Student: The target is a cyclase/dehydrase from Actinomycetota: MIEIERVGRVNAPISDVWTVVSDANRAPDWFSFADRTDVIEGTGVGQRRTQHGRWDGKRSEIDQEIIEFIPDKLIAWKHTAERLNGKPAPVYSSSSVFRIELEPDGDATIVRLRTLQQPADTLRKIAMKLFGTRDITRRMEDSLHRLRSAVDGS

The starting nanobody, numbered sequentially, is: QVQLQESGGGLVQAGDSLRLSCTTSGSTSGIVLMGWFRQAPGEEREFGASISRGGITHYADSVKGRFTISRDNAKNTVYLQMNSLKAEDTAVYYCAALEPVNPTGTYFEKYWGQGTQVTVSS

In silico complex, binder last:
Amino acid sequence: MIEIERVGRVNAPISDVWTVVSDANRAPDWFSFADRTDVIEGTGVGQRRTQHGRWDGKRSEIDQEIIEFIPDKLIAWKHTAERLNGKPAPVYSSSSVFRIELEPDGDATIVRLRTLQQPADTLRKIAMKLFGTRDITRRMEDSLHRLRSAVDGS
Amino acid sequence: QVQLQESGGGLVQAGDSLRLSCTTSGSTSGIVLMGWFRQAPGEEREFGASISRGGITHYADSVKGRFTISRDNAKNTVYLQMNSLKAEDTAVYYCAALEPVNPTGTYFEKYWGQGTQVTVSS
Repeated sequence: MIEIERVGRVNAPISDVWTVVSDANRAPDWFSFADRTDVIEGTGVGQRRTQHGRWDGKRSEIDQEIIEFIPDKLIAWKHTAERLNGKPAPVYSSSSVFRIELEPDGDATIVRLRTLQQPADTLRKIAMKLFGTRDITRRMEDSLHRLRSAVDGS
Repeated sequence: QVQLQESGGGLVQAGDSLRLSCTTSGSTSGIVLMGWFRQAPGEEREFGASISRGGITHYADSVKGRFTISRDNAKNTVYLQMNSLKAEDTAVYYCAALEPVNPTGTYFEKYWGQGTQVTVSS
């Protein structure tokens, strides 16, 4: 199990932050993993989404299913399929989960972004630890930065 | 395409040393990590050792101290030096290589060689 985490403080009430981070349509405003996230069907736990983004010039599509949805506290999804430039991406992990966790801090909100990945084998685990975390951490940090503005400008 | 060819396997006696080679060919400039796995009859394929392009090595506990992985970038070759061989080291040894699909290394293609037999008699 490989976990990558970044934490930031957003100077806004938790309900305002929740409204932004839980809404797939707001992903382009703050979430640096996504140029767009489409809701395919459903609400809350079981909602299916497709996240569209880029990974170093390639178009990325990640099909997602919401597995935890606790208002003002937690939204998490698992990856159900991944594509690069329209074709199935190489398998790197037997499970991938992304979590957005909120905690109140007075009138502000602590936001924790986490990925949890189970590498498909030992060689991929080594490669992910050596090469695979820098872009994810950069996108998490950028997302936390953009979130501060996205909540203020909403 | 990347192709891997193992060589250097054979029959040796317990306590002997043996060096395996894995040569890569094709579009090899994208390979960032290479490693050796082994598979004894009736067993699952087991990680042995790996080496990154920059020379960072990892070893399974079962081979640490006895096996050494090294590379020669000019020859596109990775070596596994196996010392103090034991009967339990008998297996087919497979070379593997990882190439990132994207430059940041989030997704990797994996290539396998066809394997080379190592048999250690007691």

Tutor: All structures and outcomes here are computational predictions about the interface, not measurements.

Student: The binder's CDR3 residue Leu98 rests against target Leu123 and Arg124. Is complex formation favoured or disfavoured by Leu98Ala?

Tutor: Disfavoured, the prediction says, so leucine stays. No reliable pose emerges, but alanine is probably too short to reach that target helix.

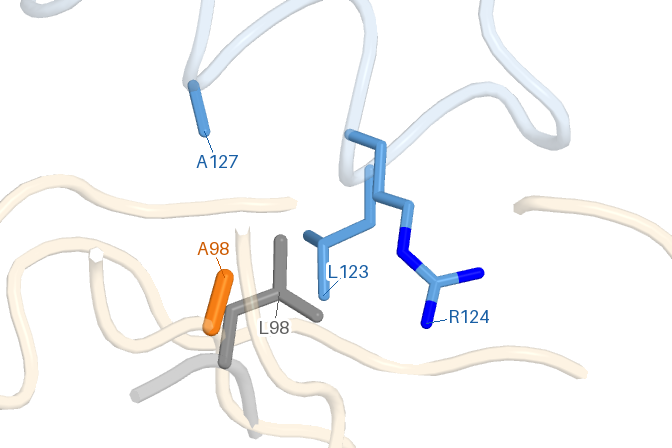
Leu98Ala near target Leu123, Arg124 and Ala127, with the old side chain gray, the new orange and target residues blue. Throughout, dashed lines are the polar contacts of just the one model drawn; some don't hold up in repeat predictions, and the text doesn't count them.

Student: Leu33 in CDR1 touches target Leu123, Ile126 and Ala127. In CDR3, Ala96 grazes target Leu123, Val101 meets target Lys58 and Pro90, and Lys110 salt-bridges target Asp121. What's the effect of combining Leu33Arg, Ala96Arg, Val101Ala and Lys110Arg?

Tutor: Strongly negative for predicted binding, so none is kept. The pose is uncertain; charges beside a hydrophobic patch may hurt, but no mutation is isolated.

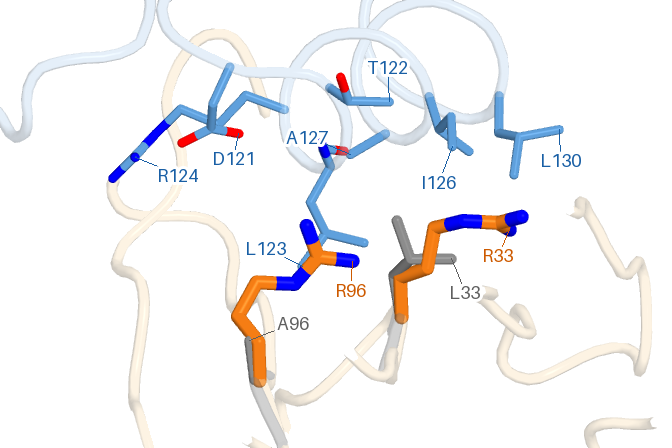
Leu33Arg and Ala96Arg, overlaid on the earlier pose, near target Leu123, Ile126 and Ala127.

Student: In CDR3, Thr104 touches target Asp56 and Asp135, Tyr107 hydrogen-bonds to target Glu82, and Glu109 meets target Pro90. Could Thr104Ser, Tyr107Glu and Glu109Pro, plus Lys110Met at the salt bridge, tighten the hold?

Tutor: No, the predicted hold is looser, and the starting design stands. Placement is unreliable, though losing both a ring and a salt bridge could contribute.

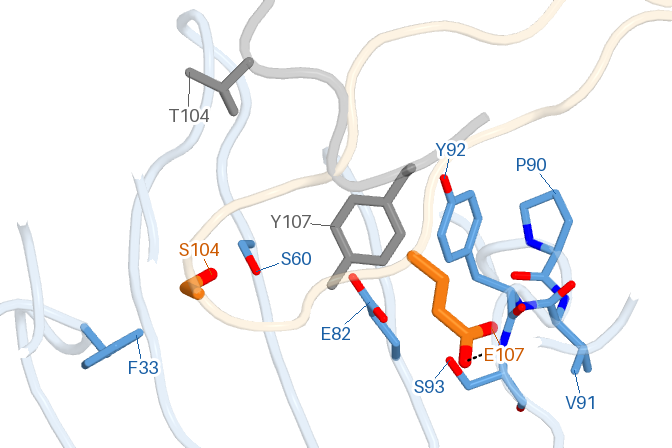
Tyr107Glu and Thr104Ser with target Glu82, Pro90 and Tyr92.

Student: Thr106 in CDR3 only brushes target Trp55, Tyr92 and Gly132. Does Thr106Tyr favour complex formation?

Tutor: It is strongly favoured in the model, giving the best design so far. Tyrosine nestles against target Tyr92, Gln117, Met128, Gly132 and Ile136, apparently filling space that threonine leaves empty.

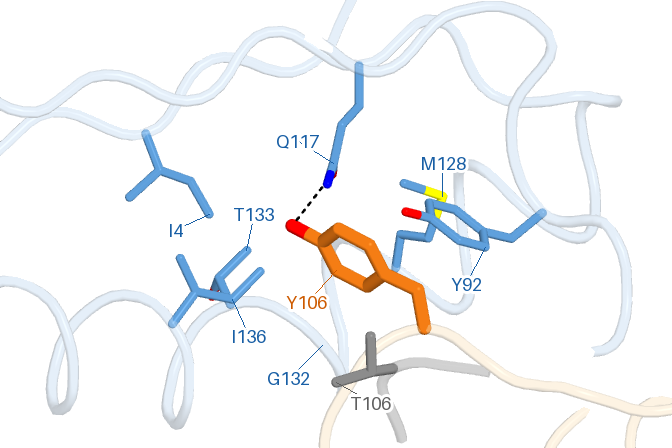
Thr106Tyr among target Tyr92, Gln117, Met128, Gly132 and Ile136.

Student: Besides bonding to target Glu82, the binder's Tyr107 lies against target Leu84, Ala89, Pro90 and Tyr92. What's the effect of Tyr107Glu alone?

Tutor: Very negative for computed binding, so tyrosine remains. There is no dependable pose, but glutamate probably sacrifices ring packing and repels target Glu82.

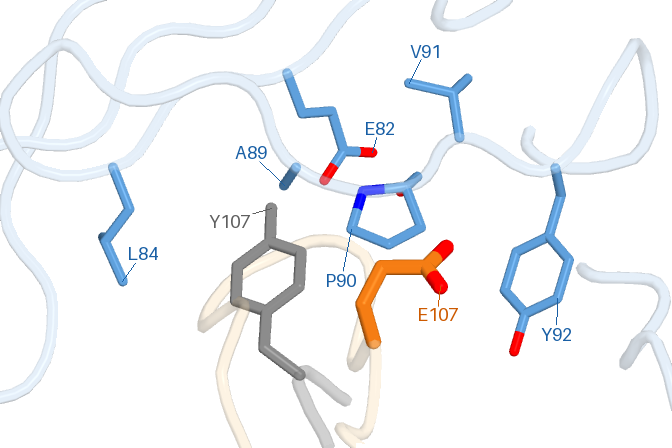
Tyr107Glu beside target Glu82, Leu84, Pro90 and Tyr92.

Student: Val32 in CDR1 touches target Phe131. Could Val32Tyr give a tighter hold alongside Val101Gln, Tyr106Thr and Lys110Asp, which alter the Lys58, Tyr92 and Asp121 contacts on the target?

Tutor: No, a much looser hold is expected, and all are dropped. Tyr32 still meets target Phe131, Gln101 keeps only its backbone bond to target Lys58, and Asp110 pairs with target Arg124. Thr106 retains only target Tyr92. That reversal plausibly matters, given the earlier gain, but the others may contribute.

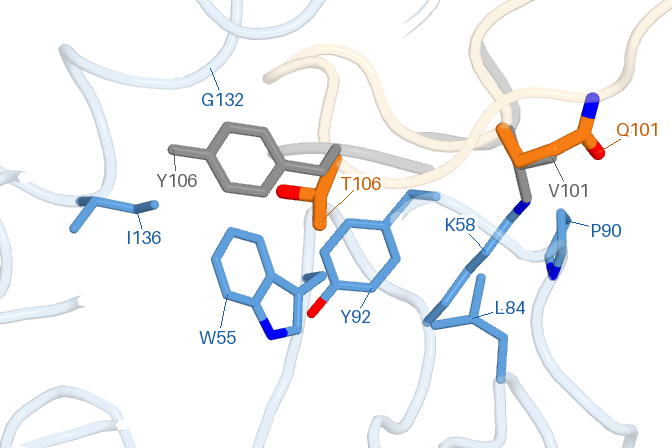
Tyr106Thr and Val101Gln near target Lys58, Pro90, Tyr92 and Ile136.

Student: Thr104 hydrogen-bonds to target Asp56 through backbone and side chain, and touches target Asp135. Is complex formation favoured by Thr104Leu?

Tutor: Disfavoured, as modelled, so this mutant is set aside. Leucine loses those bonds and only skims target Phe131 and Asp135. Nearby contacts vanish too, suggesting that threonine steadies this version of the loop.

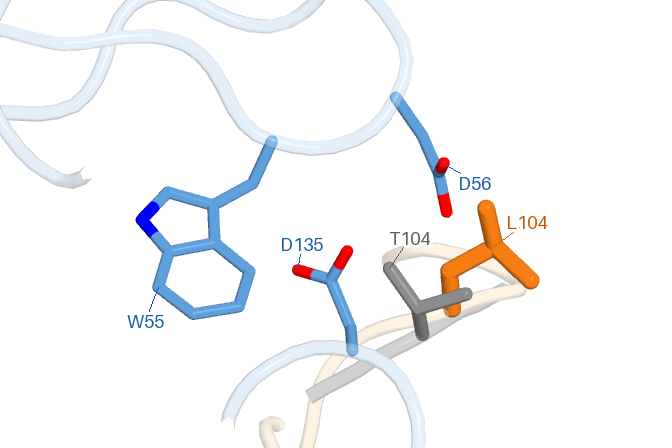
Thr104Leu near target Trp55, Asp56 and Asp135.

Student: Back at Val32, against target Phe131, what's the effect of Val32Trp?

Tutor: Strongly positive for predicted binding, making this the best design so far. Tryptophan also meets target Phe131, while Leu98 and Lys110 lose packing against target Arg124. A broader aromatic surface may help, though the contacts alone don't explain so large a gain.

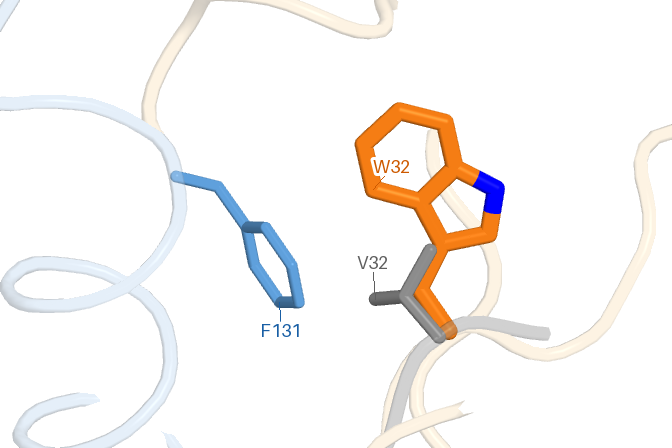
Val32Trp beside target Phe131.

Student: Tyr107 still sits by target Glu82 and Tyr92. Could Tyr107Asp tighten the hold?

Tutor: No, the computed hold is far looser, so tyrosine stays. The pose is unresolved; a short acid presumably suits this largely nonpolar site with its own glutamate poorly.

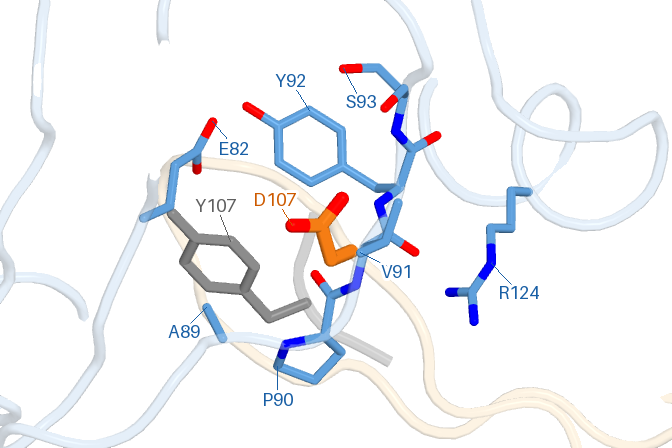
Tyr107Asp, overlaid on the earlier pose, near target Glu82, Pro90 and Tyr92.

Student: Gly105 in CDR3 hardly reaches target Trp55. Is complex formation favoured or disfavoured by Gly105Phe?

Tutor: Disfavoured in the prediction, so glycine is retained. Phenylalanine reaches target Trp55 and Ile136, but target Asp56 loses its packing with the binder's Asn102 and a hydrogen bond with Thr104. The bulk may distort the loop.

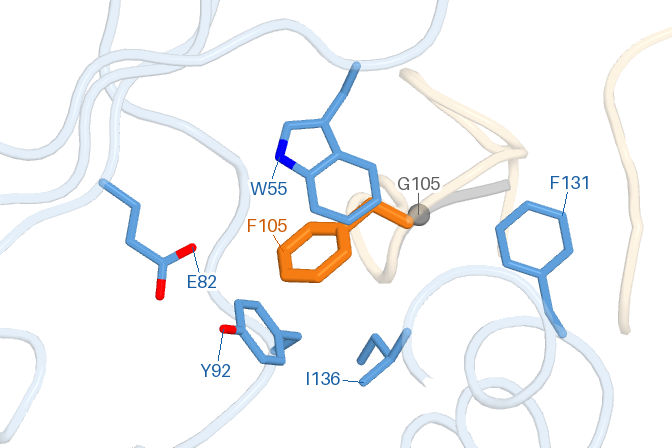
Gly105Phe near target Trp55 and Ile136.

Student: Asn102 touches target Trp55 and Asp56, hydrogen-bonding to the former's backbone. What's the effect of Asn102Gly?

Tutor: Neutral, by prediction, and it isn't adopted. Glycine merely grazes target Asp56. Tyr106 and Tyr107 gain contact with target Trp55 while Tyr106 loses other packing, so the changes may cancel.

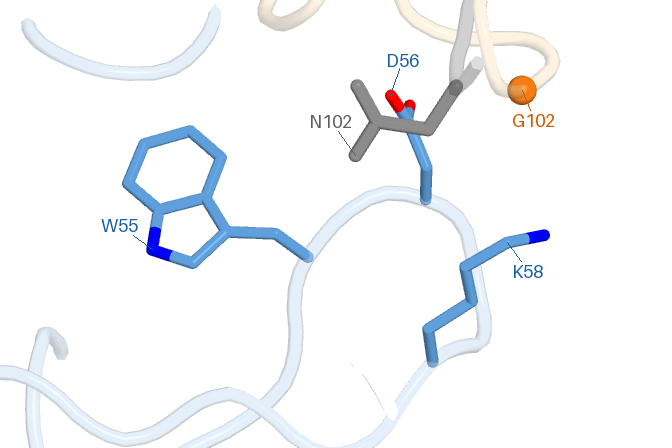
Asn102Gly near target Trp55, Asp56 and Lys58.

Student: With Trp32 now present, could Tyr107Glu give a tighter hold where tyrosine meets target Glu82 and Tyr92?

Tutor: No, the modelled hold is again much looser, and the mutant is discarded. No trustworthy pose appears; lost packing and repulsion remain the likely causes.

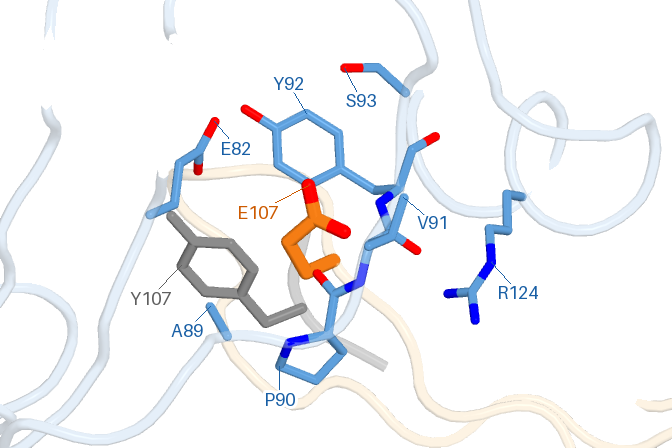
Tyr107Glu, overlaid on the earlier pose, beside target Glu82, Pro90 and Tyr92.

Student: Leu33 lies against target Leu123, Ile126 and Ala127. Does Leu33Ile favour complex formation?

Tutor: It is predicted to be disfavoured, so leucine remains. Isoleucine loses target Ala127, although CDR3 gains contacts. Branching nearer the backbone probably fits this helix less well.

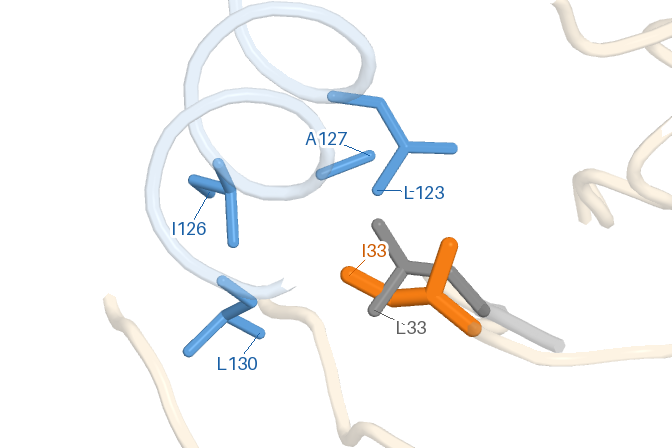
Leu33Ile against target Leu123, Ile126 and Ala127.

Student: Asn102 bonds to target Trp55, Pro103 brushes target Asp56 and Phe131, Thr104 bonds to target Asp56, and Tyr107 to target Glu82. What's the joint effect of Asn102Thr, Pro103Arg, Thr104Leu and Tyr107Trp?

Tutor: Positive for predicted binding; all enter the best design so far. Thr102 meets target Lys58, Arg103 salt-bridges target Asp56, and Leu104 touches target Trp55, Asp56 and Asp135. Trp107 keeps tyrosine's partners and adds target Trp55. Gly105 and Tyr106 gain hydrogen bonds to target Asp135 and Thr133, respectively. Perhaps arginine takes over anchoring the loop, making leucine acceptable, but no single mutation can be credited.

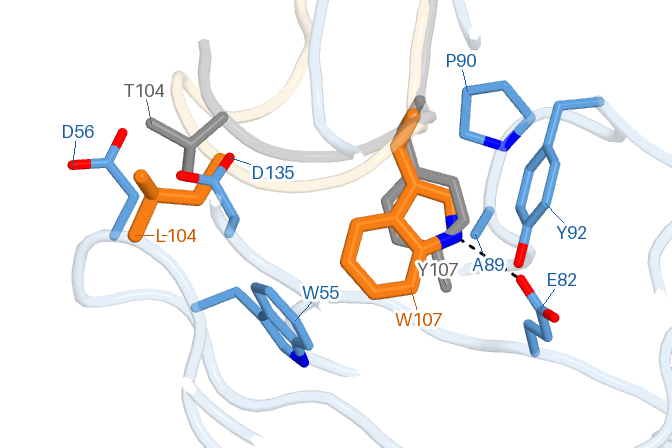
Tyr107Trp and Thr104Leu among target Trp55, Asp56, Glu82, Tyr92 and Asp135.

Student: Ser52 in CDR2 lightly touches target Leu130 and Phe131. Could Ser52Asp tighten the hold?

Tutor: No, a looser hold is predicted, so serine stays. Aspartate contacts target Leu130, which the binder's Ile56 loses, probably a poor trade of nonpolar packing for charge.

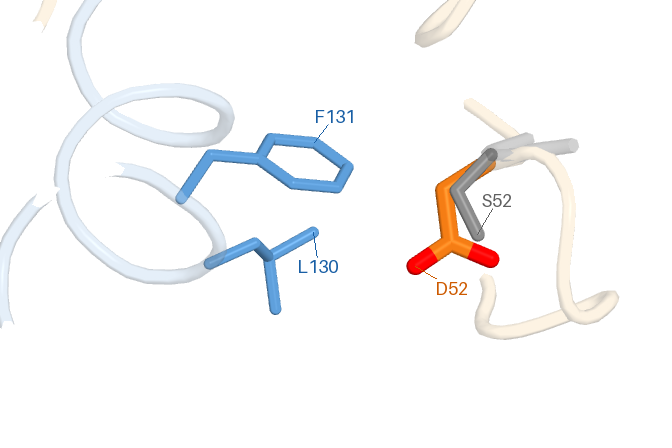
Ser52Asp near target Leu130 and Phe131.

Student: Which design is best overall?

Tutor: The one carrying Val32Trp, Asn102Thr, Pro103Arg, Thr104Leu, Thr106Tyr and Tyr107Trp. It is predicted to bind far better than the start, with a confidently modelled interface: QVQLQESGGGLVQAGDSLRLSCTTSGSTSGIWLMGWFRQAPGEEREFGASISRGGITHYADSVKGRFTISRDNAKNTVYLQMNSLKAEDTAVYYCAALEPVTRLGYWFEKYWGQGTQVTVSS

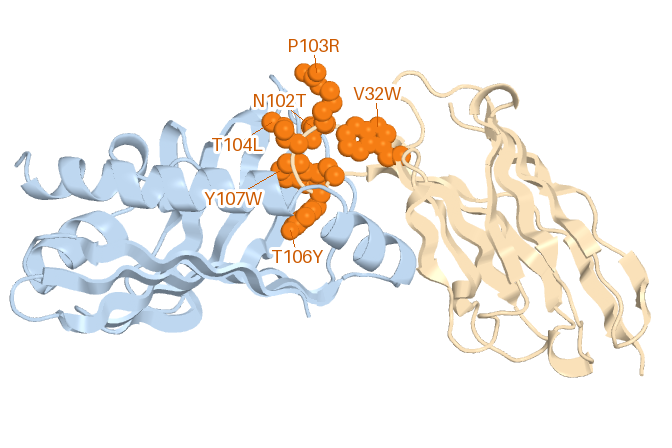
The final complex, with the target pale blue, the binder pale orange and side chains differing from the start as orange spheres.

Student: What does this target want from a binder?

Tutor: The predictions favour large aromatics: Trp32 against target Phe131, Tyr106 among target Tyr92, Met128 and Ile136, and tyrosine or tryptophan at binder position 107, hydrogen-bonding to target Glu82. They favour leucines at binder positions 33 and 98 against the target helix bearing Leu123, and a polar anchor for target Asp56, from Thr104 or, in the remodelled loop, Arg103.

On the binder, they disfavour acids at 107 or 52, phenylalanine at 105, isoleucine at 33, alanine at 98, and leucine at 104 without the accompanying loop changes.